# Tuning a nanobody against a bacterial macro domain protein

The target is a bacterial macro domain protein: MAFSIVHGDIVTMDTDAIVNAANSQLLAGSGVCGAIFRAAGERAGELQAECLAKAPCPTGQSVLTDSYGLKAKYIIHTVGPVWQGGTQGEKDLLYSCYRTALDLAADAQCKSIAFPLISAGIFGYPKEEALAVARQAVTDFLAQGDMDVRLVLYP

The starting nanobody, numbered sequentially along its chain: EVQLVESGGGVVQPGGSLRLSCAASGFKISDYNMYWYRQAAGIERELIATIMFGDIPAYVDSVKGRFTISRDNSENTMYLQMNSLRAEDTGLYYCARLNDERPFEFYWGQGTLVTVSS

Folding the sequences together gives this model.
Amino acid sequence: MAFSIVHGDIVTMDTDAIVNAANSQLLAGSGVCGAIFRAAGERAGELQAECLAKAPCPTGQSVLTDSYGLKAKYIIHTVGPVWQGGTQGEKDLLYSCYRTALDLAADAQCKSIAFPLISAGIFGYPKEEALAVARQAVTDFLAQGDMDVRLVLYP
Amino acid sequence: EVQLVESGGGVVQPGGSLRLSCAASGFKISDYNMYWYRQAAGIERELIATIMFGDIPAYVDSVKGRFTISRDNSENTMYLQMNSLRAEDTGLYYCARLNDERPFEFYWGQGTLVTVSS
Repeated sequence: MAFSIVHGDIVTMDTDAIVNAANSQLLAGSGVCGAIFRAAGERAGELQAECLAKAPCPTGQSVLTDSYGLKAKYIIHTVGPVWQGGTQGEKDLLYSCYRTALDLAADAQCKSIAFPLISAGIFGYPKEEALAVARQAVTDFLAQGDMDVRLVLYP
Repeated sequence: EVQLVESGGGVVQPGGSLRLSCAASGFKISDYNMYWYRQAAGIERELIATIMFGDIPAYVDSVKGRFTISRDNSENTMYLQMNSLRAEDTGLYYCARLNDERPFEFYWGQGTLVTVSS
């Protein structure tokens, strides 16, 4: 039960769950999402089909799917806020991304989870602020639960 | 610049077939996931099919088994073969590609109208 920050490629992580930086339609996209779908290879169609059955996923919420051949057992798709200057509830929505994903992982009996830095890429969330939210959400979860949490920063 | 132009819509009887085309320019269609959406009157656009890298398709349940998405990378064109058409398939059909620079934004075509009526 620890929170650590590592550099690497989230699709290669051997945690029980990895988190996808998803869109609300749960479609294969670019960035982390694109990398996850490409890693599913021939089974990407099965992944997309499960996602479509669970879409839409509102901003700040998460859904869990099978990993379809990745090292992780599950993919947890979370929909981060698009940064609009910090006055549209982005902090609370980002916090909710981490908390709902952690709750899903715990409900699925996961002992470990790997997160990207949610919303920090093309979603525009300032990296230092996004990191602070991640730390707070994980710290709050670990006060009442047990999980090995890894934040994976892309090099 | 990214452009998408749909064609092939028309009026067809229930049980009939149509083939829609989406001609793409400004990018290689093989490098992107591509999507078909439709919009019936008074309803938000709904996804119906996608074709991913390696030409791997996925469909919503309402069209699975009746519609086939495909693409011809040499012509830079995506297709939607629609069979066993029903009245509820009536609507504007759009092809789409995600915008790499903005989350949850699509490039859209103008739409092509499909009317299924007896």

None of these binders was made or tested, so every structure and binding effect is a prediction.

## Candidate 1: A58Q, P103L, F104S

The predicted effect of A58Q, P103L and F104S on binding was strongly negative. In the starting binder, Ala58 in CDR2 rested against target Gln48. In CDR3, Pro103 lay against target Val82, Ile122 and Phe123, and Phe104 against target Asn23. The variant could not be placed reliably, leaving the responsible change unknown.

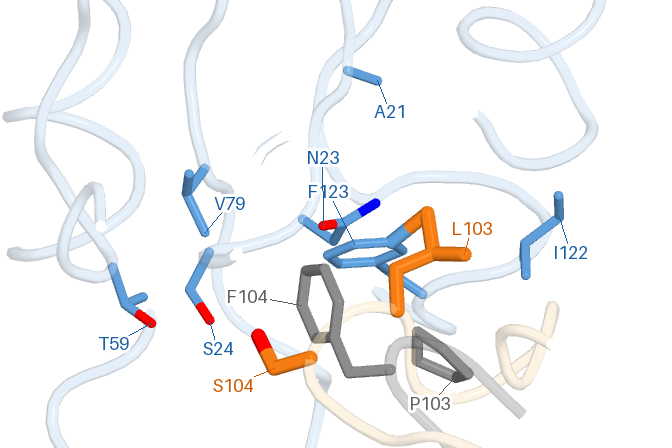
P103L and F104S near target Asn23, Ile122 and Phe123, with old side chains gray, new ones orange and target residues blue. Only one of the repeated predictions is pictured each time, with dashes for its possible hydrogen bonds; the description keeps to bonds found in a majority of the models.

## Candidate 2: N33I, M52T, F106G

Introducing N33I, M52T and F106G greatly weakened modelled binding, and no dependable pose emerged. Asn33 in CDR1 had hydrogen-bonded to the backbone of target Ala28, which an isoleucine side chain cannot do. Met52 in CDR2 had spanned target Ala28, Ala44 and Gln48, probably beyond threonine's reach. Binder Phe106 had only grazed target Leu27.

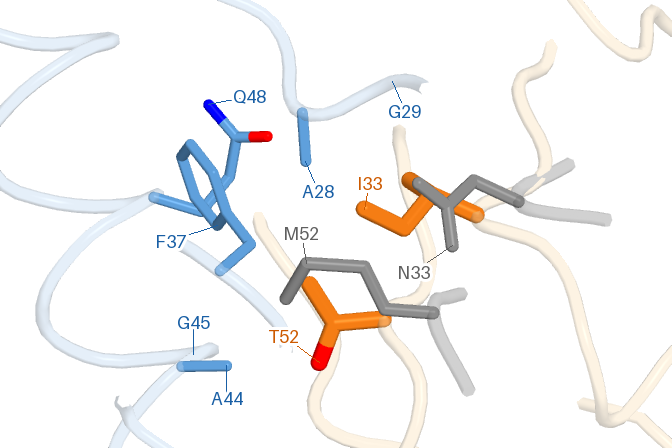
M52T and N33I beside target Ala28, Ala44 and Gln48.

## Candidate 3: N33L, M52Q, I56Y

N33L, M52Q and I56Y were expected to weaken binding severely. They removed binder Asn33's hydrogen-bonding amide, made position 52 more polar, and put a large ring where CDR2's Ile56 had met target Ala44. Without a trustworthy pose, any of these could have been the cause.

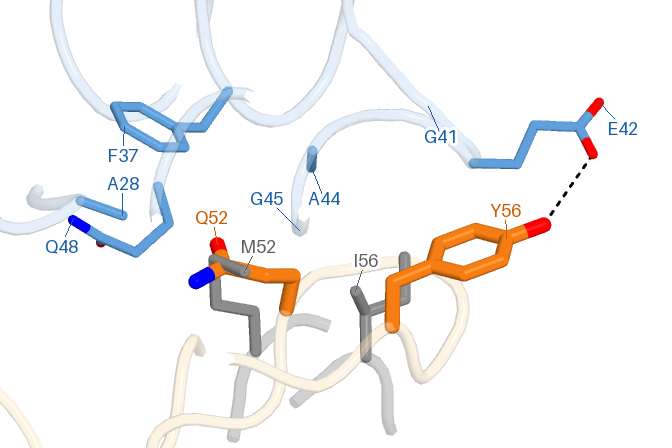
M52Q and I56Y near target Ala28, Ala44 and Gln48.

## Candidate 4: K28T, L98M, D100E

The K28T, L98M and D100E variant was predicted to outperform the parent sequence. In CDR3, Leu98 had only brushed target Ala28 and Gly29, whereas flexible Met98 settled against target Leu27. Binder Asp100 had skimmed target Ile122, and the longer Glu100 reached target Ser30. Binder position 28 made no lasting contact either way. The closer CDR3 fit may have helped, and all three changes were carried forward.

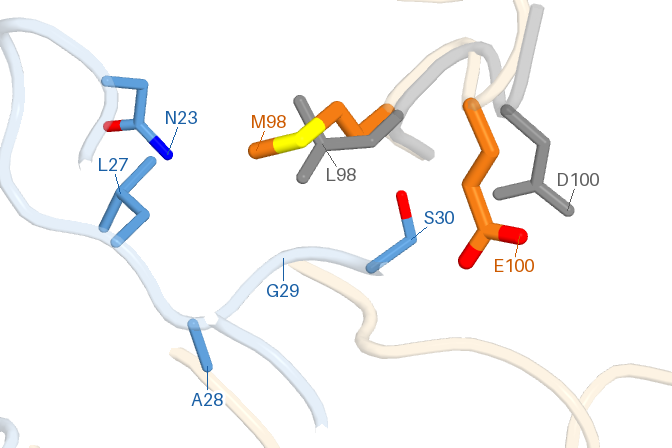
L98M and D100E alongside target Leu27, Ala28, Gly29 and Ser30.

## Candidate 5: M52N, I56F, M98W

With M52N, I56F and M98W, computed binding worsened sharply, leaving no reliable pose. Binder Met52 had nestled among target Ala28, Phe37, Ala44 and Gln48, a largely nonpolar patch that short, polar asparagine probably suited poorly. The new rings at binder positions 56 and 98 may also have crowded target Ala44 and Leu27.

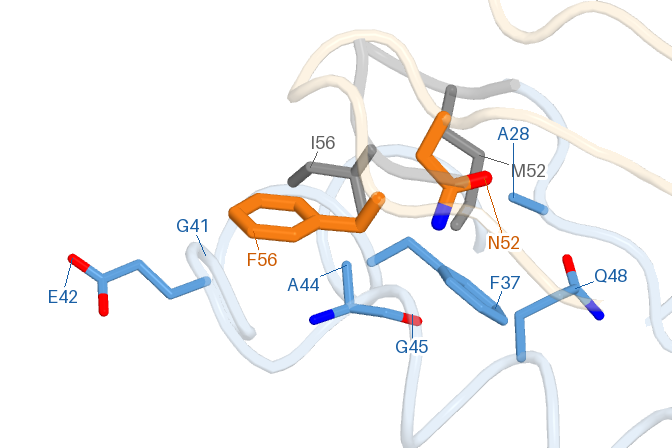
M52N and I56F near target Ala28, Phe37, Ala44 and Gln48.

## Candidate 6: E101S, F104E, E105K

When E101S, F104E and E105K were introduced, predicted binding improved. Binder Phe104 had lain against target Asn23, Val82 and Phe123. Glu104 gave up Val82 but added hydrogen bonds to both the backbone and side chain of target Ser24, suggesting that a carboxylate suited this polar spot. Binder Ser101 gained a faint contact with target Ile122, while position 105 still had no steady partner. All three joined the parent sequence.

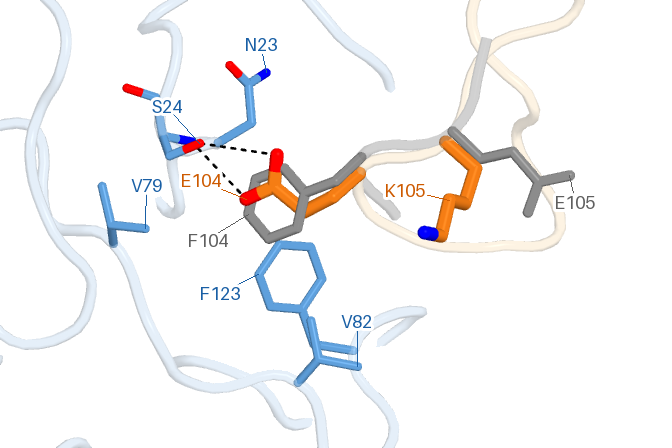
F104E and E105K with target Asn23, Ser24, Val82 and Phe123.

## Candidate 7: I56E, P103L, F106Y

The modelled effect of I56E, P103L and F106Y was strongly negative. Binder position 56 traded nonpolar contact with target Ala44 for contact with target Glu42, where like charges may have repelled. Binder Leu103 lost target Val82, and neighboring Glu104 lost target Asn23, perhaps because proline had shaped the loop. Binder Tyr106 merely skirted target Gln25 and Leu27.

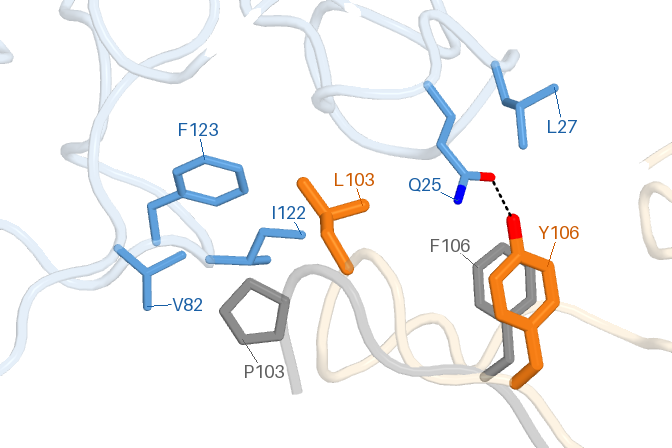
P103L and F106Y near target Leu27, Val82, Ile122 and Phe123.

## Candidate 8: T50Y, E100W, S101L

Putting T50Y, E100W and S101L into the binder greatly weakened predicted binding. Binder Thr50 had lightly touched target Gln48, while Glu100 had met target Ser30 and Ser101 had grazed target Ile122. Every replacement was bulkier, so crowding is plausible, though there was no convincing pose to confirm it.

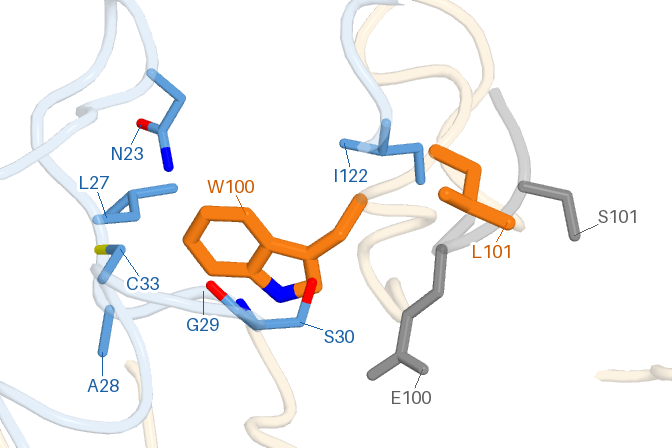
E100W and S101L laid onto the parent sequence's pose, near target Gly29, Ser30 and Ile122.

## Candidate 9: G54A, N99L, R102N

G54A, N99L and R102N were expected to improve binding, and all were kept. None of the old residues had steadily touched the target, and of the new ones only Asn102 brushed it, at Val82. Binder Pro103 exchanged target Val82 for Asn23, and binder Glu104 added packing against target Ser24. These contacts do not clearly explain the gain, which might reflect loop shape.

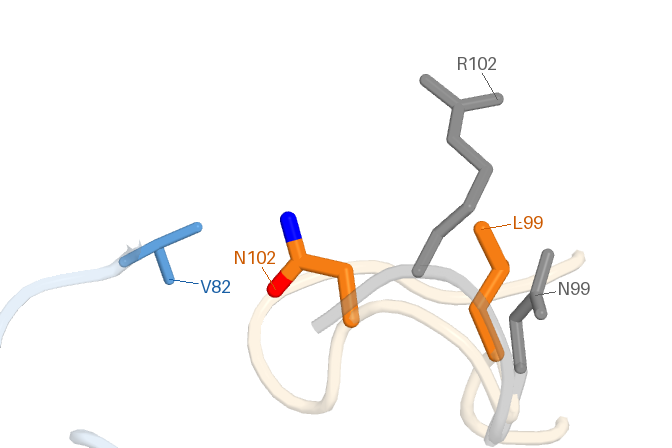
R102N and N99L with target Val82.

## Candidate 10: M52L, M98Q, E100D

The M52L, M98Q and E100D variant performed worse than the parent sequence in the predictions. Binder Leu52 kept target Ala44 and Gln48 but lost Ala28, perhaps lacking methionine's reach. Polar Gln98 made only glancing contacts where the binder's methionine had pressed against target Leu27. Binder position 100, by now just grazing target Ile122, did the same as aspartate.

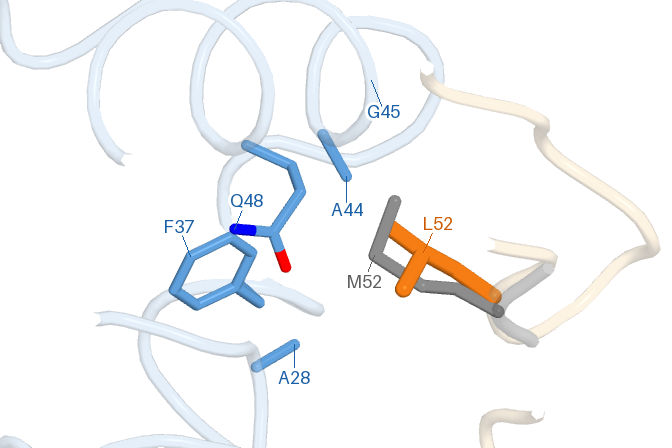
M52L among target Ala28, Ala44 and Gln48.

## Candidate 11: N33H, N102D, F106M

Predicted binding with N33H, N102D and F106M worsened. Binder His33 leaned on target Ala28 and Gly29, with the backbone hydrogen bond moving to Gly29. Binder Phe106 had by now settled against target Leu27, which Met106 scarcely reached, and framework Tyr37 lost its hydrogen bond to target Gln25. Binder position 102 still brushed target Val82. The losses may have outweighed histidine's added contact.

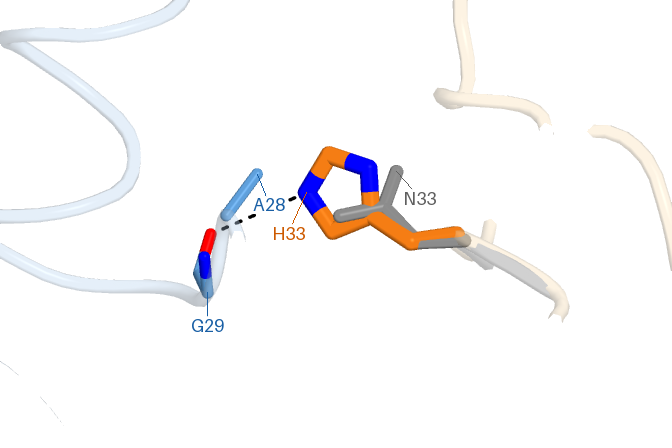
N33H beside target Ala28 and Gly29.

## Candidate 12: N33F, F53N, F106R

When N33F, F53N and F106R were introduced, computed binding fell steeply. Binder Phe33 spread across target Ala28, Gly29, Gly34, Phe37 and Arg38 but sacrificed the hydrogen bond. In CDR2, Phe53 had covered target Phe37, Arg38 and Ala44, whereas Asn53 retained only Arg38. Binder positions 106 and 98 both lost their hold on target Leu27. New packing apparently could not replace these interactions.

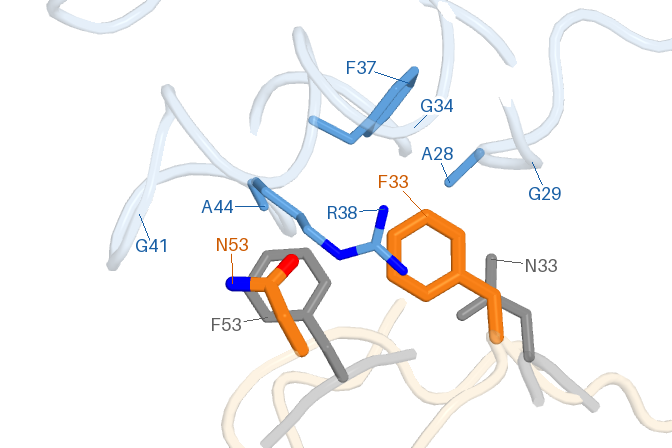
N33F and F53N near target Ala28, Phe37, Arg38 and Ala44.

## Candidate 13: S30G, E100D, K105E

The predicted effect of S30G, E100D and K105E was neutral, so the parent sequence stayed. Binder positions 30, in CDR1, and 105, in CDR3, had no stable contact before or after, and position 100 still skimmed target Ile122. Such peripheral placement probably explains why even a charge reversal was tolerated.

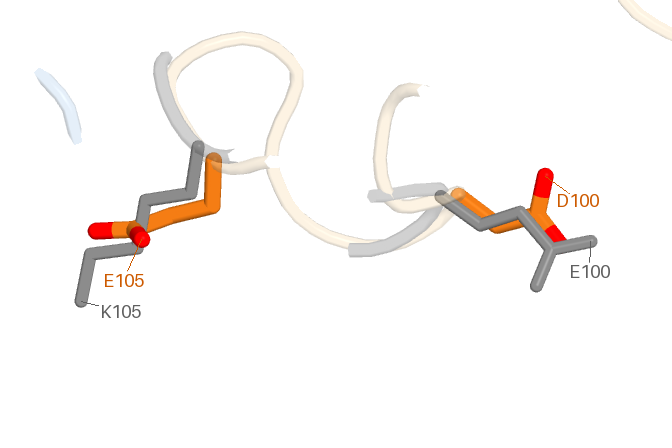
E100D and K105E, with no target residue close enough to draw.

## Candidate 14: S30G, M52I, E100D

Together, S30G, M52I and E100D weakened modelled binding. Binder Ile52 retained target Ala28 and Ala44 but lost Gln48. The other two changes left their contacts unaltered and had been tolerated in candidate 13, pointing to the shorter, branched isoleucine as the likely cause.

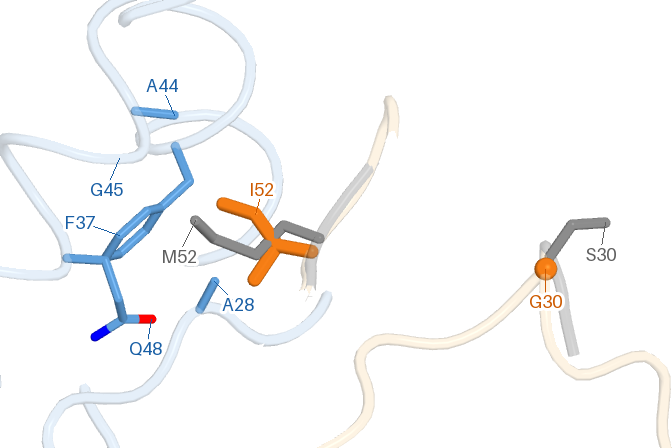
M52I and S30G with target Ala28, Ala44 and Gln48.

## Candidate 15: S30E, E100D, E104D

S30E, E100D and E104D were expected to weaken binding. One methylene shorter than glutamate, binder Asp104 lost the hydrogen bonds to target Ser24 and only brushed that residue and Asn23. Binder Thr50 also slipped off target Gln48, while contacts at positions 30 and 100 were unchanged. Charge alone seemed insufficient at position 104 without the reach.

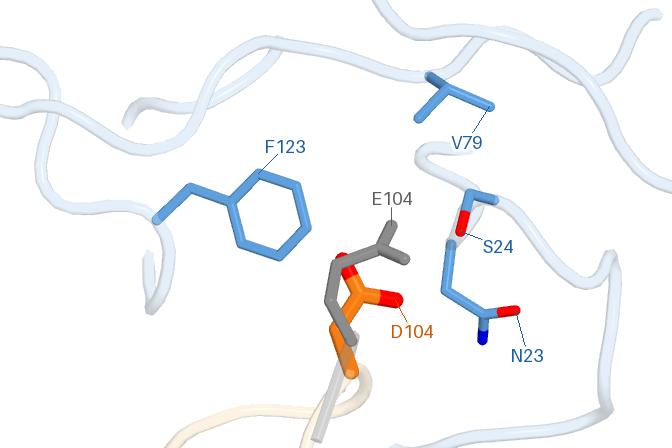
E104D beside target Asn23, Ser24 and Phe123.

## Candidate 16: S30E, M98L, S101D

The S30E, M98L and S101D variant was predicted to perform on par with the parent sequence, which was retained. Binder Leu98 lost target Leu27, Asp101 still grazed target Ile122, and Glu30 found no steady partner. Elsewhere, binder Met52 gained target Phe37 while Pro103 lost target Asn23. Met98 thus appeared dispensable in this setting.

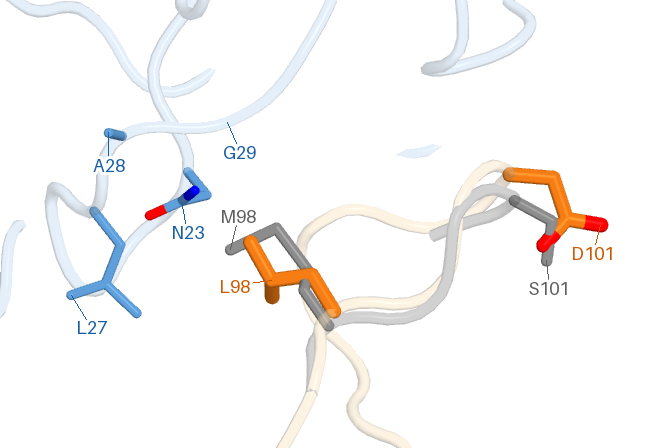
M98L and S101D near target Asn23, Leu27 and Ala28.

## Candidate 17: F53I, I56V, P103Q

Computed binding with F53I, I56V and P103Q worsened greatly. Binder Gln103 kept proline's partners and added a hydrogen bond to the backbone of target Ser30, and binder Val56 still met target Ala44. Ile53, however, lost all of the ring's contacts with target Phe37, Arg38 and Ala44. That seems the likeliest cause, although losing proline's rigidity could have contributed.

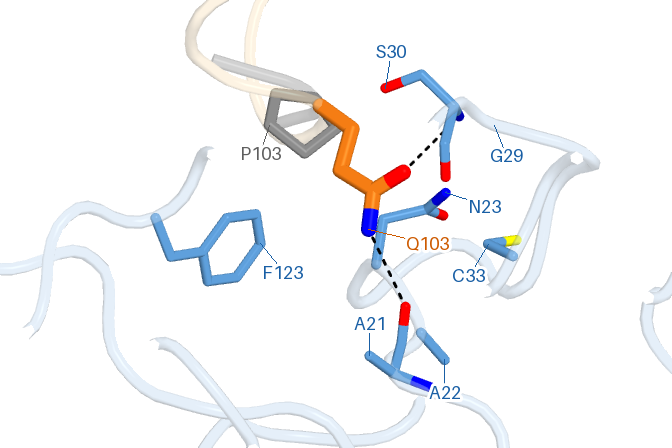
P103Q with target Asn23, Ser30 and Phe123.

## Candidate 18: N33K, F53Q, A58W

When N33K, F53Q and A58W were introduced, predicted binding weakened drastically, with no credible pose. The binder lost both Asn33, which had bonded to target Ala28, and the Phe53 ring. Tryptophan may also have been too large for the space binder Ala58 had occupied against target Gln48.

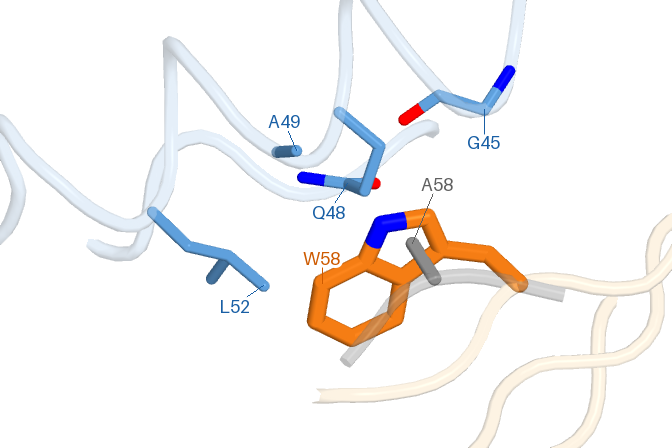
A58W near target Gln48, Ala49 and Leu52.

## The best design

Candidate 9 was the best overall, with far better predicted binding than the start and a confidently modelled interface. It carried K28T, G54A, L98M, N99L, D100E, E101S, R102N, F104E and E105K.

Its sequence: EVQLVESGGGVVQPGGSLRLSCAASGFTISDYNMYWYRQAAGIERELIATIMFADIPAYVDSVKGRFTISRDNSENTMYLQMNSLRAEDTGLYYCARMLESNPEKFYWGQGTLVTVSS

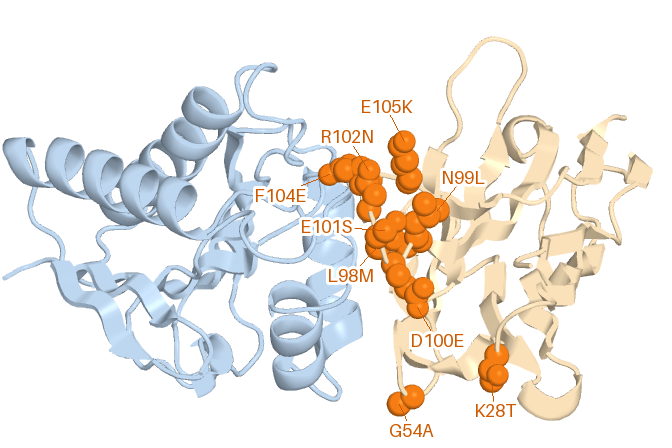
The final complex, with the target pale blue, the binder pale orange and side chains that differ from the start as orange spheres.

## What this target wants

Because changes came in groups, single-position preferences are inferences. Around target Phe37, Ala44 and Gln48, the predictions favor a nonpolar CDR2: long, unbranched Met52, aromatic Phe53, aliphatic Ile56 and small Ala58, supported by Thr50 and framework Leu47.

Along the target's Asn23 to Ala28 loop, they favor well-placed hydrogen bonds: binder Asn33 and Tyr35 to the Ala28 backbone, Tyr37 to Gln25, and Glu104 to Ser24. Binder Phe106 and the more replaceable Met98 cover target Leu27, while Pro103 fits against target Asn23, Ile122 and Phe123.

Binder positions 30, 101 and 105 appear tolerant. The predictions argue against shortening Met52 or Glu104, removing the Phe53 ring, replacing Asn33 or Pro103, or adding large aromatic side chains at positions 50, 56, 58, 98 or 100.